# Substitutions in an antibody Fv directed at a DUF4258 protein

The surface covered by the binder consisted of several β-strands and their adjoining loops, where acidic side chains lay among a few basic and hydrophobic ones. It belonged to a DUF4258 domain-containing protein from Alphaproteobacteria, and the binder was an antibody Fv. All structures and effects described here came from computation, and none was measured in an experiment.

Target sequence: MKPIVFAPQAPFKIAQRRLWSTWVERCVRQPDWIENDPTDPTVERRFAVIPEHDARVLRVAVRETEREFFVISAFFDRGARKRHAAKHL

Starting Fv: VH: QVQLVESGGGVVQPGRSLRLSCASSGFNVSDASIHWVRQPPGKGLEWVAFIKLGRGNKYYSDSVKGRFTISRDNSKNTVYLQMNSLRAEDTALYYCARLAIDRYGPEGLDYWGQGTLVTVSS VL: EIVLTQSPSSLSASVQDRVTITCRASQVVEKYLAWFQQKPGKAPKLLIYAADNLHSGVPSRFRGSGSGTDFTLTISSLQPEDFATYYCQQLGSNTSTFGGGTKVDIK

In silico complex, binder last:
Amino acid sequence: MKPIVFAPQAPFKIAQRRLWSTWVERCVRQPDWIENDPTDPTVERRFAVIPEHDARVLRVAVRETEREFFVISAFFDRGARKRHAAKHL
Amino acid sequence: QVQLVESGGGVVQPGRSLRLSCASSGFNVSDASIHWVRQPPGKGLEWVAFIKLGRGNKYYSDSVKGRFTISRDNSKNTVYLQMNSLRAEDTALYYCARLAIDRYGPEGLDYWGQGTLVTVSS
Amino acid sequence: EIVLTQSPSSLSASVQDRVTITCRASQVVEKYLAWFQQKPGKAPKLLIYAADNLHSGVPSRFRGSGSGTDFTLTISSLQPEDFATYYCQQLGSNTSTFGGGTKVDIK
């Protein structure tokens, strides 16, 4: 199982936004859906609905490499559900 | 030591199909993005397609989209390029190359094969 | 698809000359631009990645610079083994592209 590694600023921002590490890990390993990053072809935006937090959608920006999942950012994305639905109509 | 070896080139008529192979050694083929790059005789390099590490998302140049399919067989450590509806302008030396990626981004196409020649002529 | 325009398309130079080759992208590619050297009958050889990082084993006379849309490869003192064709490649999009190439010939 590839390890999850955080960019230097990410743990501080995750704590500041009061995100649980288990939510971030779930989103990385078991996303509900994935989008390509619009500006970096090596980065994915992974999304998971978090039922224990009002079913808000967590977005994690991650680069998968040979050795790791490198987490760049994580936050609740208020528009993600609407954008995802529009892509699938 | 990292090595890529292309095979499957040959002479075919327009409208026919060929499948190219990129046999890889010294790394697991699913751990890197594998690119196909072609070079028509006497001309420049043209990017064709790649398969992304991990999930294996696939991307194609506009010139081949809908006609070519890239695929990966992890058990054989090999990437394929299925080329359908071949045209004269597809005549080229076809290379496969490895794109290494670290946590800070892509590190370029660092290892290339020797190429396999595809000639499309009547 | 992002178009890369290399200039010049060819140049003649003498040993010890400073050579500059440019690559302009039709859209922003940030720093994900690579430079390659190719000699006749050989596969391309990576020189520079991420605009300005020297690939392992490449002589320090090769230098990459630029970001966004405008990129430069400089050879500070041309050597006999540097006569070749040079290509830029962008990796800032899922549909990669190469420049048209620059042939460097002996004067």
């Amino acid at each position: 199982m590839k390890p999850i590694v955080f960019a230097p600023q990410a743990p501080f921002k995750i704590a500041q936004r009061r995100l649980w590490s288990t939510w971030v890990e779930r989103c990385v390993r078991q996303p509900d859906w994935i989008e390509n990053d619009p500006t970096d072809p090596t980065v994915e935006r992974r999304f998971a609905v978090i039922p224990e937090h009002d079913a808000r959608v967590l977005r994690v920006a991650v680069r998968e490499t040979e050795r790791e999942f490198f987490v760049i950012s994580a936050f609740f994305d208020r528009g993600a559900r609407k954008r995802h639905a529009a892509k699938h109509l | 030591q990292v090595q890529l070896v292309e095979s499957g080139g040959g002479v075919v008529q327009p409208g026919r199909s060929l499948r190219l192979s990129c046999a890889s050694s010294g790394f697991n083929v699913s751990d890197a993005s594998i690119h196909w790059v072609r070079q028509p005789p006497g001309k420049g390099l043209e990017w064709v397609a790649f398969i992304k590490l991990g999930r294996g998302n696939k991307y194609y140049s506009d010139s081949v989209k809908g006609r070519f399919t890239i695929s990966r067989d992890n058990s054989k450590n090999t990437v394929y390029l299925q080329m359908n509806s071949l045209r004269a302008e597809d005549t080229a030396l076809y290379y496969c190359a490895r794109l290494a990626i670290d946590r800070y981004g892509p590190e370029g196409l660092d290892y290339w094969g020797q190429g396999t020649l595809v000639t499309v002529s009547s | 698809e992002i178009v890369l325009t290399q200039s010049p398309s060819s140049l003649s130079a003498s040993v010890q000359d400073r050579v500059t080759i440019t690559c302009r992208a039709s859209q922003v590619v940030e720093k994900y631009l690579a430079w390659f050297q190719q000699k006749p009958g050989k596969a391309p050889k990576l020189l520079i990645y991420a605009a300005d990082n020297l690939h392992s084993g490449v002589p320090s006379r090769f230098r990459g610079s630029g970001s966004g849309t405008d990129f430069t490869l400089t050879i500070s003192s041309l050597q006999p083994e540097d006569f070749a064709t040079y290509y830029c490649q962008q990796l800032g999009s899922n549909t990669s592209t190469f420049g048209g190439g620059t042939k460097v010939d002996i004067k």

Residues were numbered sequentially along each chain, without an antibody numbering scheme. In the starting model, the light chain met the target loop carrying Asp40 and Pro41, while the heavy chain extended from target Ile34 and Asn36 across to the stretch from Arg63 to Phe70. Each mutant was made from, and compared with, the running best.

## Heavy-chain Tyr59Leu

Tyr59Leu, in CDR-H2, was predicted to be tolerated, leaving the running best unchanged. The tyrosine had hydrogen-bonded to target Asn36, whereas leucine made no lasting contact. Light-chain Asn94 also left target Pro41, but light-chain Ser93 gained hydrogen bonds to the backbone of target Asp37 and Asp40, which may have offset the losses.

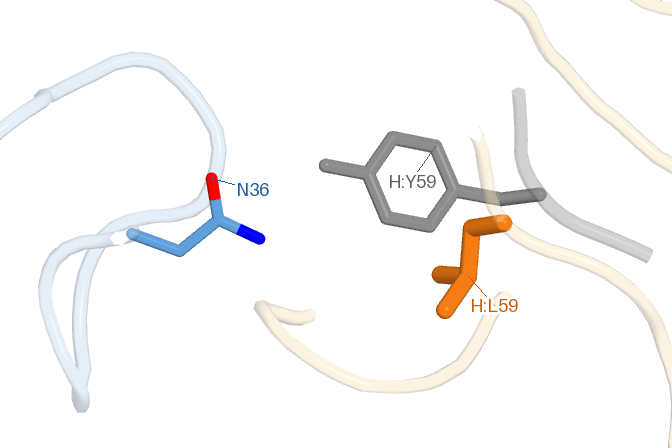
Heavy-chain Tyr59Leu near target Asn36, with the old side chain in gray, the new one in orange and the target in blue. These views use one predicted model apiece and draw its polar contacts as dashes; the discussion ignores those that don't recur across predictions.

## Heavy-chain Arg103Gln

The CDR-H3 mutant Arg103Gln ranked about level with the running best and was not retained. Glutamine gave up the salt bridge to target Glu68 but kept the backbone hydrogen bond to target Arg63 and the contact with Phe70. The positive charge therefore seemed dispensable.

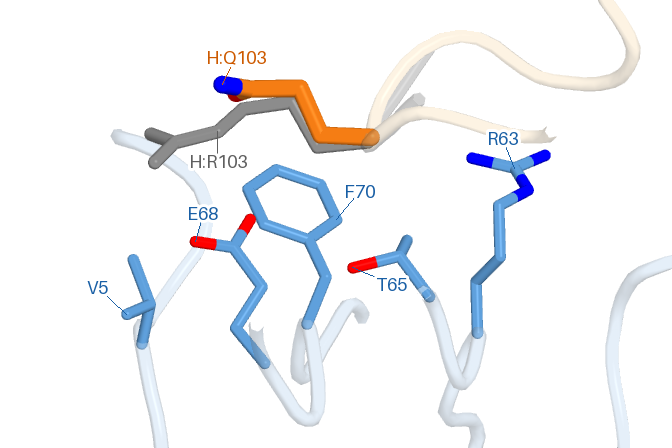
Heavy-chain Arg103Gln with target Arg63, Glu68 and Phe70.

## Heavy-chain Arg55His

Arg55His, in CDR-H2, was expected to leave affinity essentially unchanged and was set aside. Both side chains rested against target Ile34. Histidine removed a positive charge from the vicinity of target Arg46, but any repulsion there had apparently cost little.

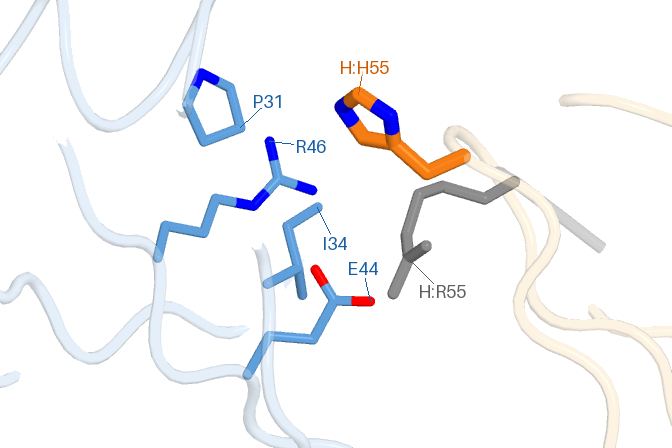
Heavy-chain Arg55His with target Ile34, Glu44 and Arg46.

## Light-chain Tyr32Asp

The CDR-L1 mutant Tyr32Asp was predicted to bind more weakly and was discarded. Tyrosine had lain against target Asp40 and hydrogen-bonded to it, while aspartate touched target Pro41 and placed a like charge near Asp40. The neighboring CDR-L3 contacts shifted: Leu91 replaced Asn94 against target Pro41, Ser93 bonded to the backbone of target Asp37, and Asn94 bonded to target Asn36. These gains apparently could not make up for exchanging a hydrogen-bonding ring for a repelling carboxylate.

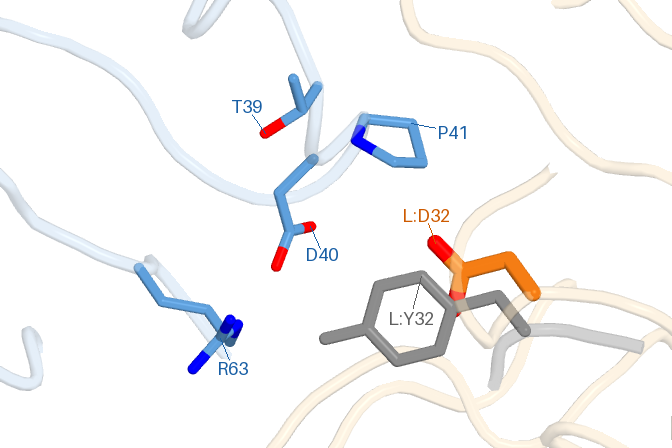
Light-chain Tyr32Asp with target Asp40, Pro41 and Arg63.

## Heavy-chain Gly105Phe

With Gly105Phe in CDR-H3, the Fv was far less likely to bind, by the model, and the substitution was dropped. Glycine had only grazed target Thr42 and Arg63, and the mutant could not be placed reliably on the target. The position may have lacked room for a side chain, or the loop may have needed a backbone conformation that glycine adopts most easily.

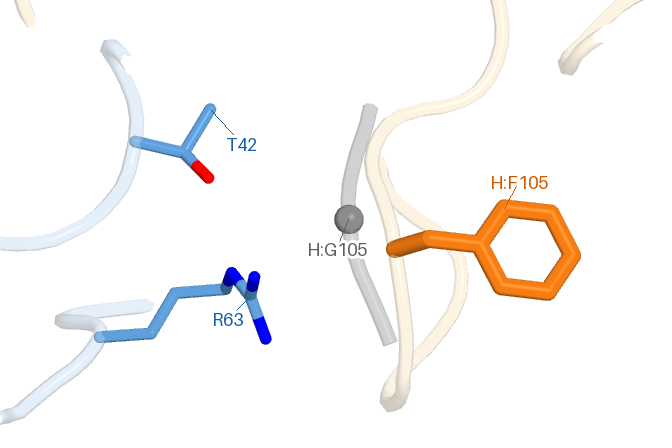
Heavy-chain Gly105Phe, overlaid on the earlier pose, with target Thr42 and Arg63.

## Heavy-chain Tyr59Arg and Arg103Trp with light-chain Leu91Lys and Gly92Val

The mutant combining heavy-chain Tyr59Arg and Arg103Trp with light-chain Leu91Lys and Gly92Val ranked far lower and was abandoned. The heavy-chain substitutions replaced the partners of target Asn36 and of Arg63, Glu68 and Phe70. In CDR-L3, Leu91 and Gly92 had been in marginal contact with target Pro41, and Gly92 also with Thr39. No dependable model of the complex emerged, and the loss could not be assigned to any one substitution.

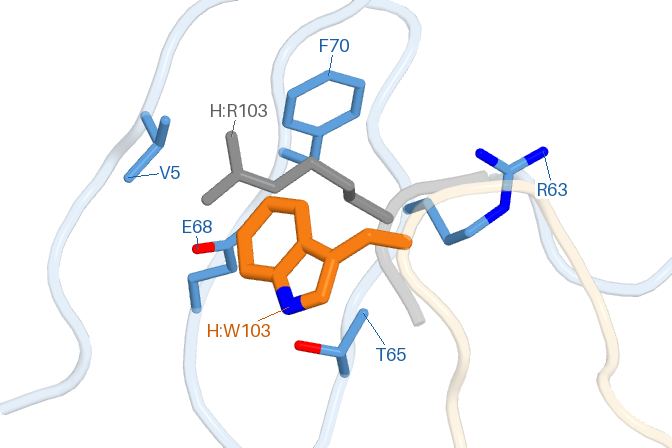
Heavy-chain Arg103Trp, overlaid on the earlier pose, with target Arg63, Glu68 and Phe70.

## Heavy-chain Gly105Ser

Gly105Ser was predicted to be severely damaging and was not kept. As with phenylalanine, the slight contact with target Thr42 and Arg63 gave way to an uncertain binding mode. Because serine is small, the result suggested a need for glycine itself, whether for its flexibility or for a very close fit.

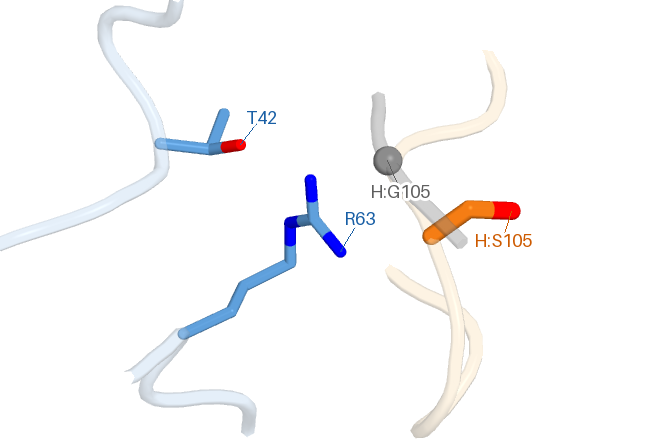
Heavy-chain Gly105Ser, overlaid on the earlier pose, with target Thr42 and Arg63.

## Heavy-chain Arg103His

Arg103His was predicted to bind about as tightly as the running best, which stayed in place. Histidine preserved the backbone hydrogen bond to target Arg63 and the contact with Phe70, and it met target Glu68 through packing and a hydrogen bond instead of a salt bridge. Together with glutamine, it suggested that several polar side chains could serve here.

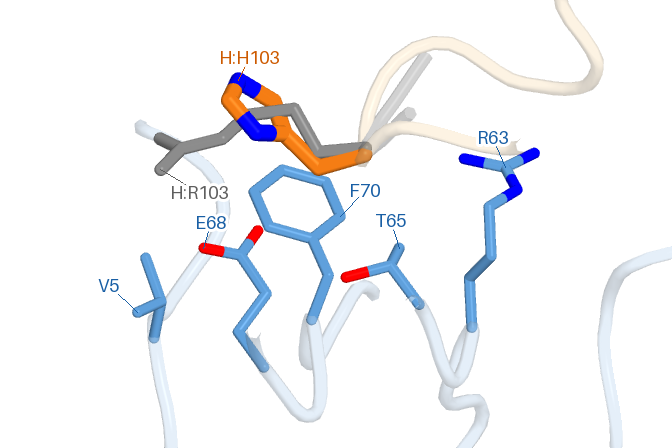
Heavy-chain Arg103His with target Arg63, Glu68 and Phe70.

## Heavy-chain Asp31Asn, Arg103His and Tyr104Trp with light-chain Tyr32Asp

Together, heavy-chain Asp31Asn, Arg103His and Tyr104Trp and light-chain Tyr32Asp were expected to reduce affinity greatly, and the set was rejected. Asp31, in CDR-H1, had lain against the like-charged target Glu66, and Tyr104, in CDR-H3, had brushed target Arg63. The mutant had no trustworthy placement from which to read new contacts. Alone, Arg103His had been neutral and Tyr32Asp unfavorable, so the latter probably contributed, but the part played by the other two was unresolved.

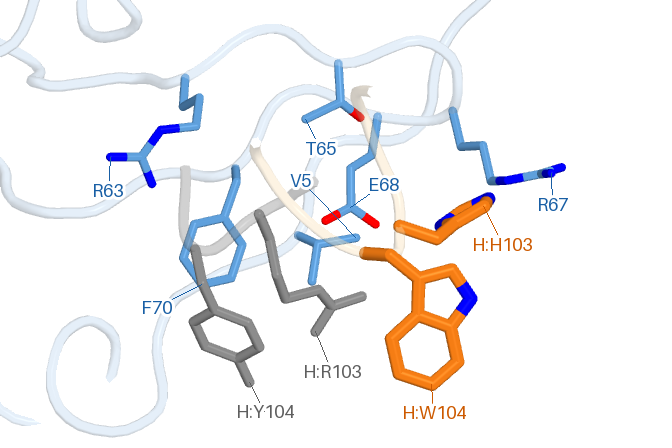
Heavy-chain Arg103His and Tyr104Trp, overlaid on the earlier pose, with target Arg63, Arg67, Glu68 and Phe70.

## Heavy-chain Gly54Tyr

Gly54Tyr, in CDR-H2, ranked much lower than the running best and went no further. Glycine had sat at the edge of contact with target Glu64, and the model could not settle on a complex for the mutant. A rigid, bulky ring may have been hard to accommodate there.

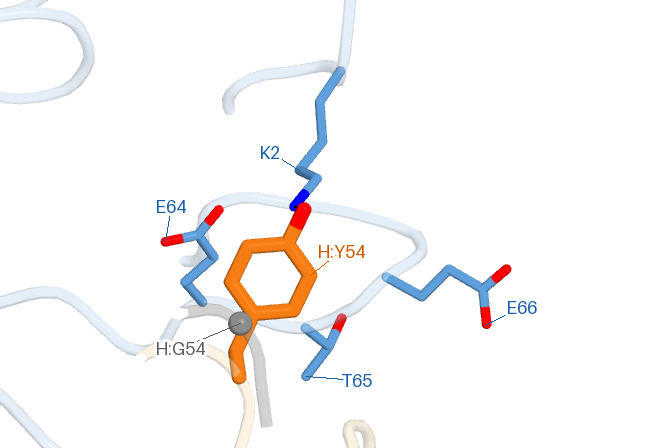
Heavy-chain Gly54Tyr with target Lys2, Glu64, Thr65 and Glu66.

## Heavy-chain Lys52Arg

Lys52Arg, in CDR-H2, was expected to enhance affinity and became the running best. Both lysine and arginine hydrogen-bonded to the backbone of target Pro41, so the contacts did not explain the gain. The broader guanidinium group may have offered better geometry for that bond.

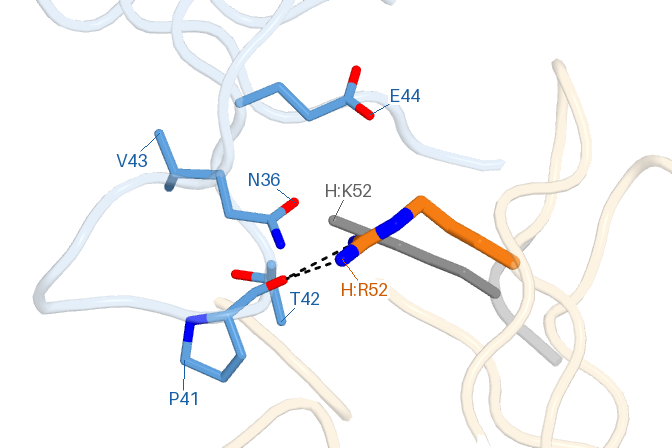
Heavy-chain Lys52Arg with target Asn36, Pro41 and Glu44.

## Light-chain Ser93Asn

The CDR-L3 mutant Ser93Asn ranked lower than the running best, which now carried Arg52, and was not adopted. Serine had only skimmed target Pro41, whereas asparagine hydrogen-bonded to the backbone of target Asp37 and Pro38. Light-chain Glu30 and Leu91 also came against target Thr39 and Pro41, respectively. However, light-chain Tyr32 lost a hydrogen bond to target Arg63 that was present in the running best, so the added contacts may have come at the expense of a more useful one.

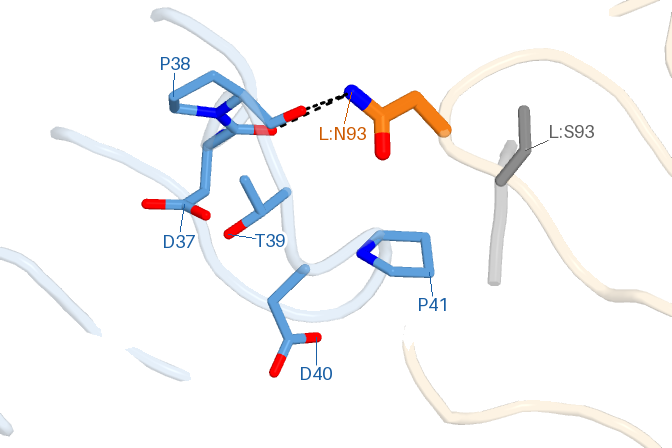
Light-chain Ser93Asn with the target loop from Asp37 to Pro41.

## Light-chain Glu30Lys

Glu30Lys, in CDR-L1, was predicted to be advantageous and joined Arg52 in the running best. Glutamate had made no persistent contact, but lysine formed a salt bridge with target Asp40 and a hydrogen bond to the backbone of Thr39. A long, positive side chain plausibly suited this acidic loop, consistent with the cost of introducing aspartate at light-chain position 32.

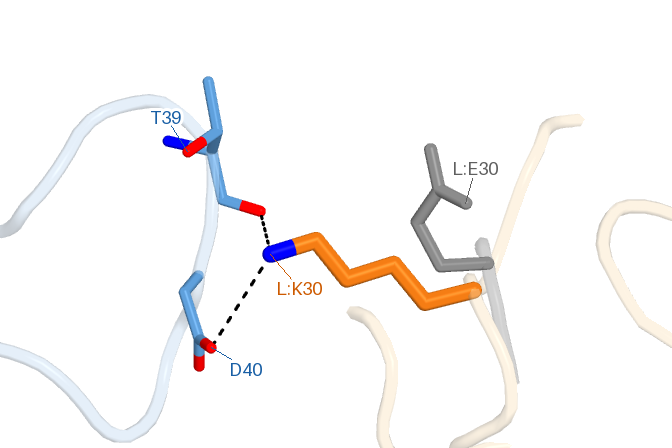
Light-chain Glu30Lys with target Thr39 and Asp40.

## Heavy-chain Ala32Tyr, Gly54Glu and Asp102Tyr with light-chain Asn94Phe

The mutant carrying heavy-chain Ala32Tyr, Gly54Glu and Asp102Tyr and light-chain Asn94Phe was predicted to bind more tightly, and all four were carried forward. In CDR-H1, the new tyrosine leaned on target Glu66, where alanine had made no stable contact. Glu54 formed a salt bridge with target Lys2 and lay against target Glu64 despite their like charges, showing that this position could accept a side chain. Tyr102, in CDR-H3, remained as peripheral to target Arg63 and Thr65 as aspartate had been. In CDR-L3, Phe94 covered target Asn36 as well as Pro41, which asparagine had already touched.

Elsewhere, heavy-chain Ile101 reached target Thr65, and Tyr104 settled against target Phe70. The like-charge approaches of heavy-chain Asp31 to target Glu66 and Arg55 to target Arg46 disappeared, as did a contact between light-chain Tyr32 and target Pro41. Broader packing and better charge pairing probably helped, although no single substitution could be credited.

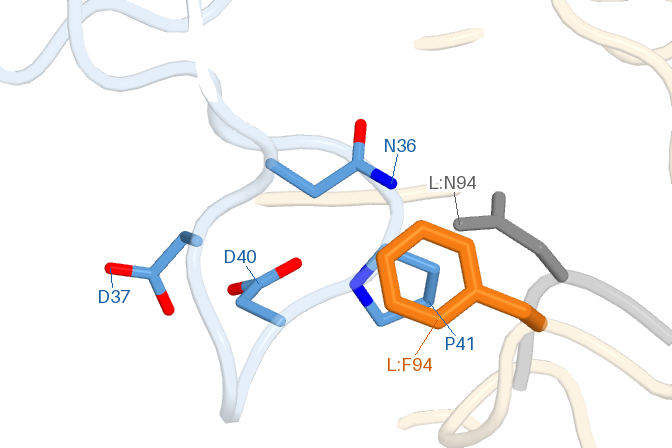
Light-chain Asn94Phe with target Asn36, Asp37, Asp40 and Pro41.

## Light-chain Phe94Tyr

Phe94Tyr made no appreciable difference to the ranking, so phenylalanine stayed. Tyrosine kept the contacts with target Asn36 and Pro41 and added hydrogen bonds to the backbone of target Asp37 and Asp40, while heavy-chain Arg52 came against target Glu44. The new bonds may have only repaid the cost of removing water from the polar groups.

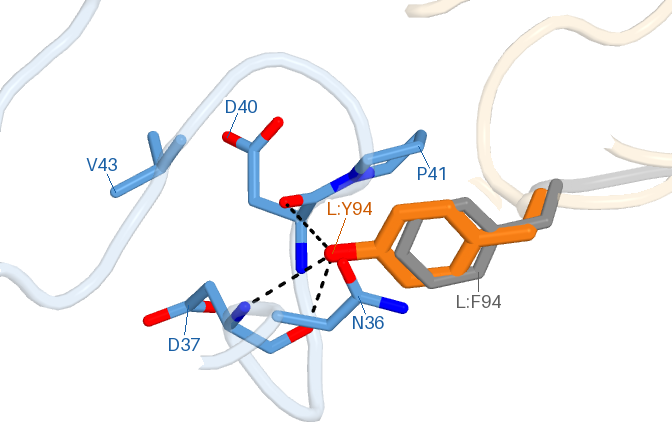
Light-chain Phe94Tyr with target Asn36, Asp37, Asp40 and Pro41.

## The best design and the preferences of the target

The best design carried heavy-chain Ala32Tyr, Lys52Arg, Gly54Glu and Asp102Tyr with light-chain Glu30Lys and Asn94Phe. It ranked far higher than the starting Fv, and its interface was predicted with confidence.

Best design: VH: QVQLVESGGGVVQPGRSLRLSCASSGFNVSDYSIHWVRQPPGKGLEWVAFIRLERGNKYYSDSVKGRFTISRDNSKNTVYLQMNSLRAEDTALYYCARLAIYRYGPEGLDYWGQGTLVTVSS VL: EIVLTQSPSSLSASVQDRVTITCRASQVVKKYLAWFQQKPGKAPKLLIYAADNLHSGVPSRFRGSGSGTDFTLTISSLQPEDFATYYCQQLGSFTSTFGGGTKVDIK

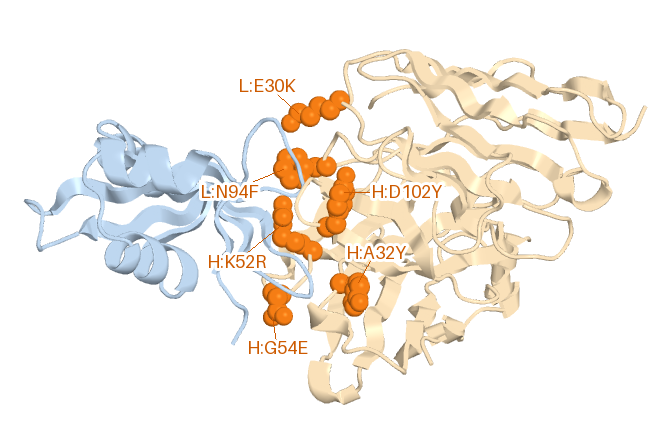
The whole final complex, with the target in pale blue, the binder in pale orange and the side chains that differ from the start as orange spheres.

At the target loop around Asp40 and Pro41, the predictions favored lysine at light-chain position 30, tyrosine at light-chain position 32 and arginine at heavy-chain position 52, supplying positive charge and hydrogen-bond donors. Either phenylalanine or tyrosine at light-chain position 94 could cover target Asn36 and Pro41.

Along target Arg63 to Phe70, the modelled interface rested on hydrophobic and aromatic packing by heavy-chain Tyr32, Leu53, Ile101 and Tyr104, with Pro106 against target Thr42. Heavy-chain position 103 accepted arginine, glutamine or histidine, each preserving the contacts with target Arg63 and Phe70. Heavy-chain Glu54 paired with target Lys2, and Arg55 with target Glu44, although these pairings were not tested in isolation.

The predictions argued against replacing heavy-chain Gly105, and against tyrosine at heavy-chain position 54, aspartate at light-chain position 32 and asparagine at light-chain position 93. Extra hydrogen bonds to the target backbone did not reliably raise the ranking. The favored designs complemented the acidic loop and extended the packing while leaving the CDR-H3 glycine intact.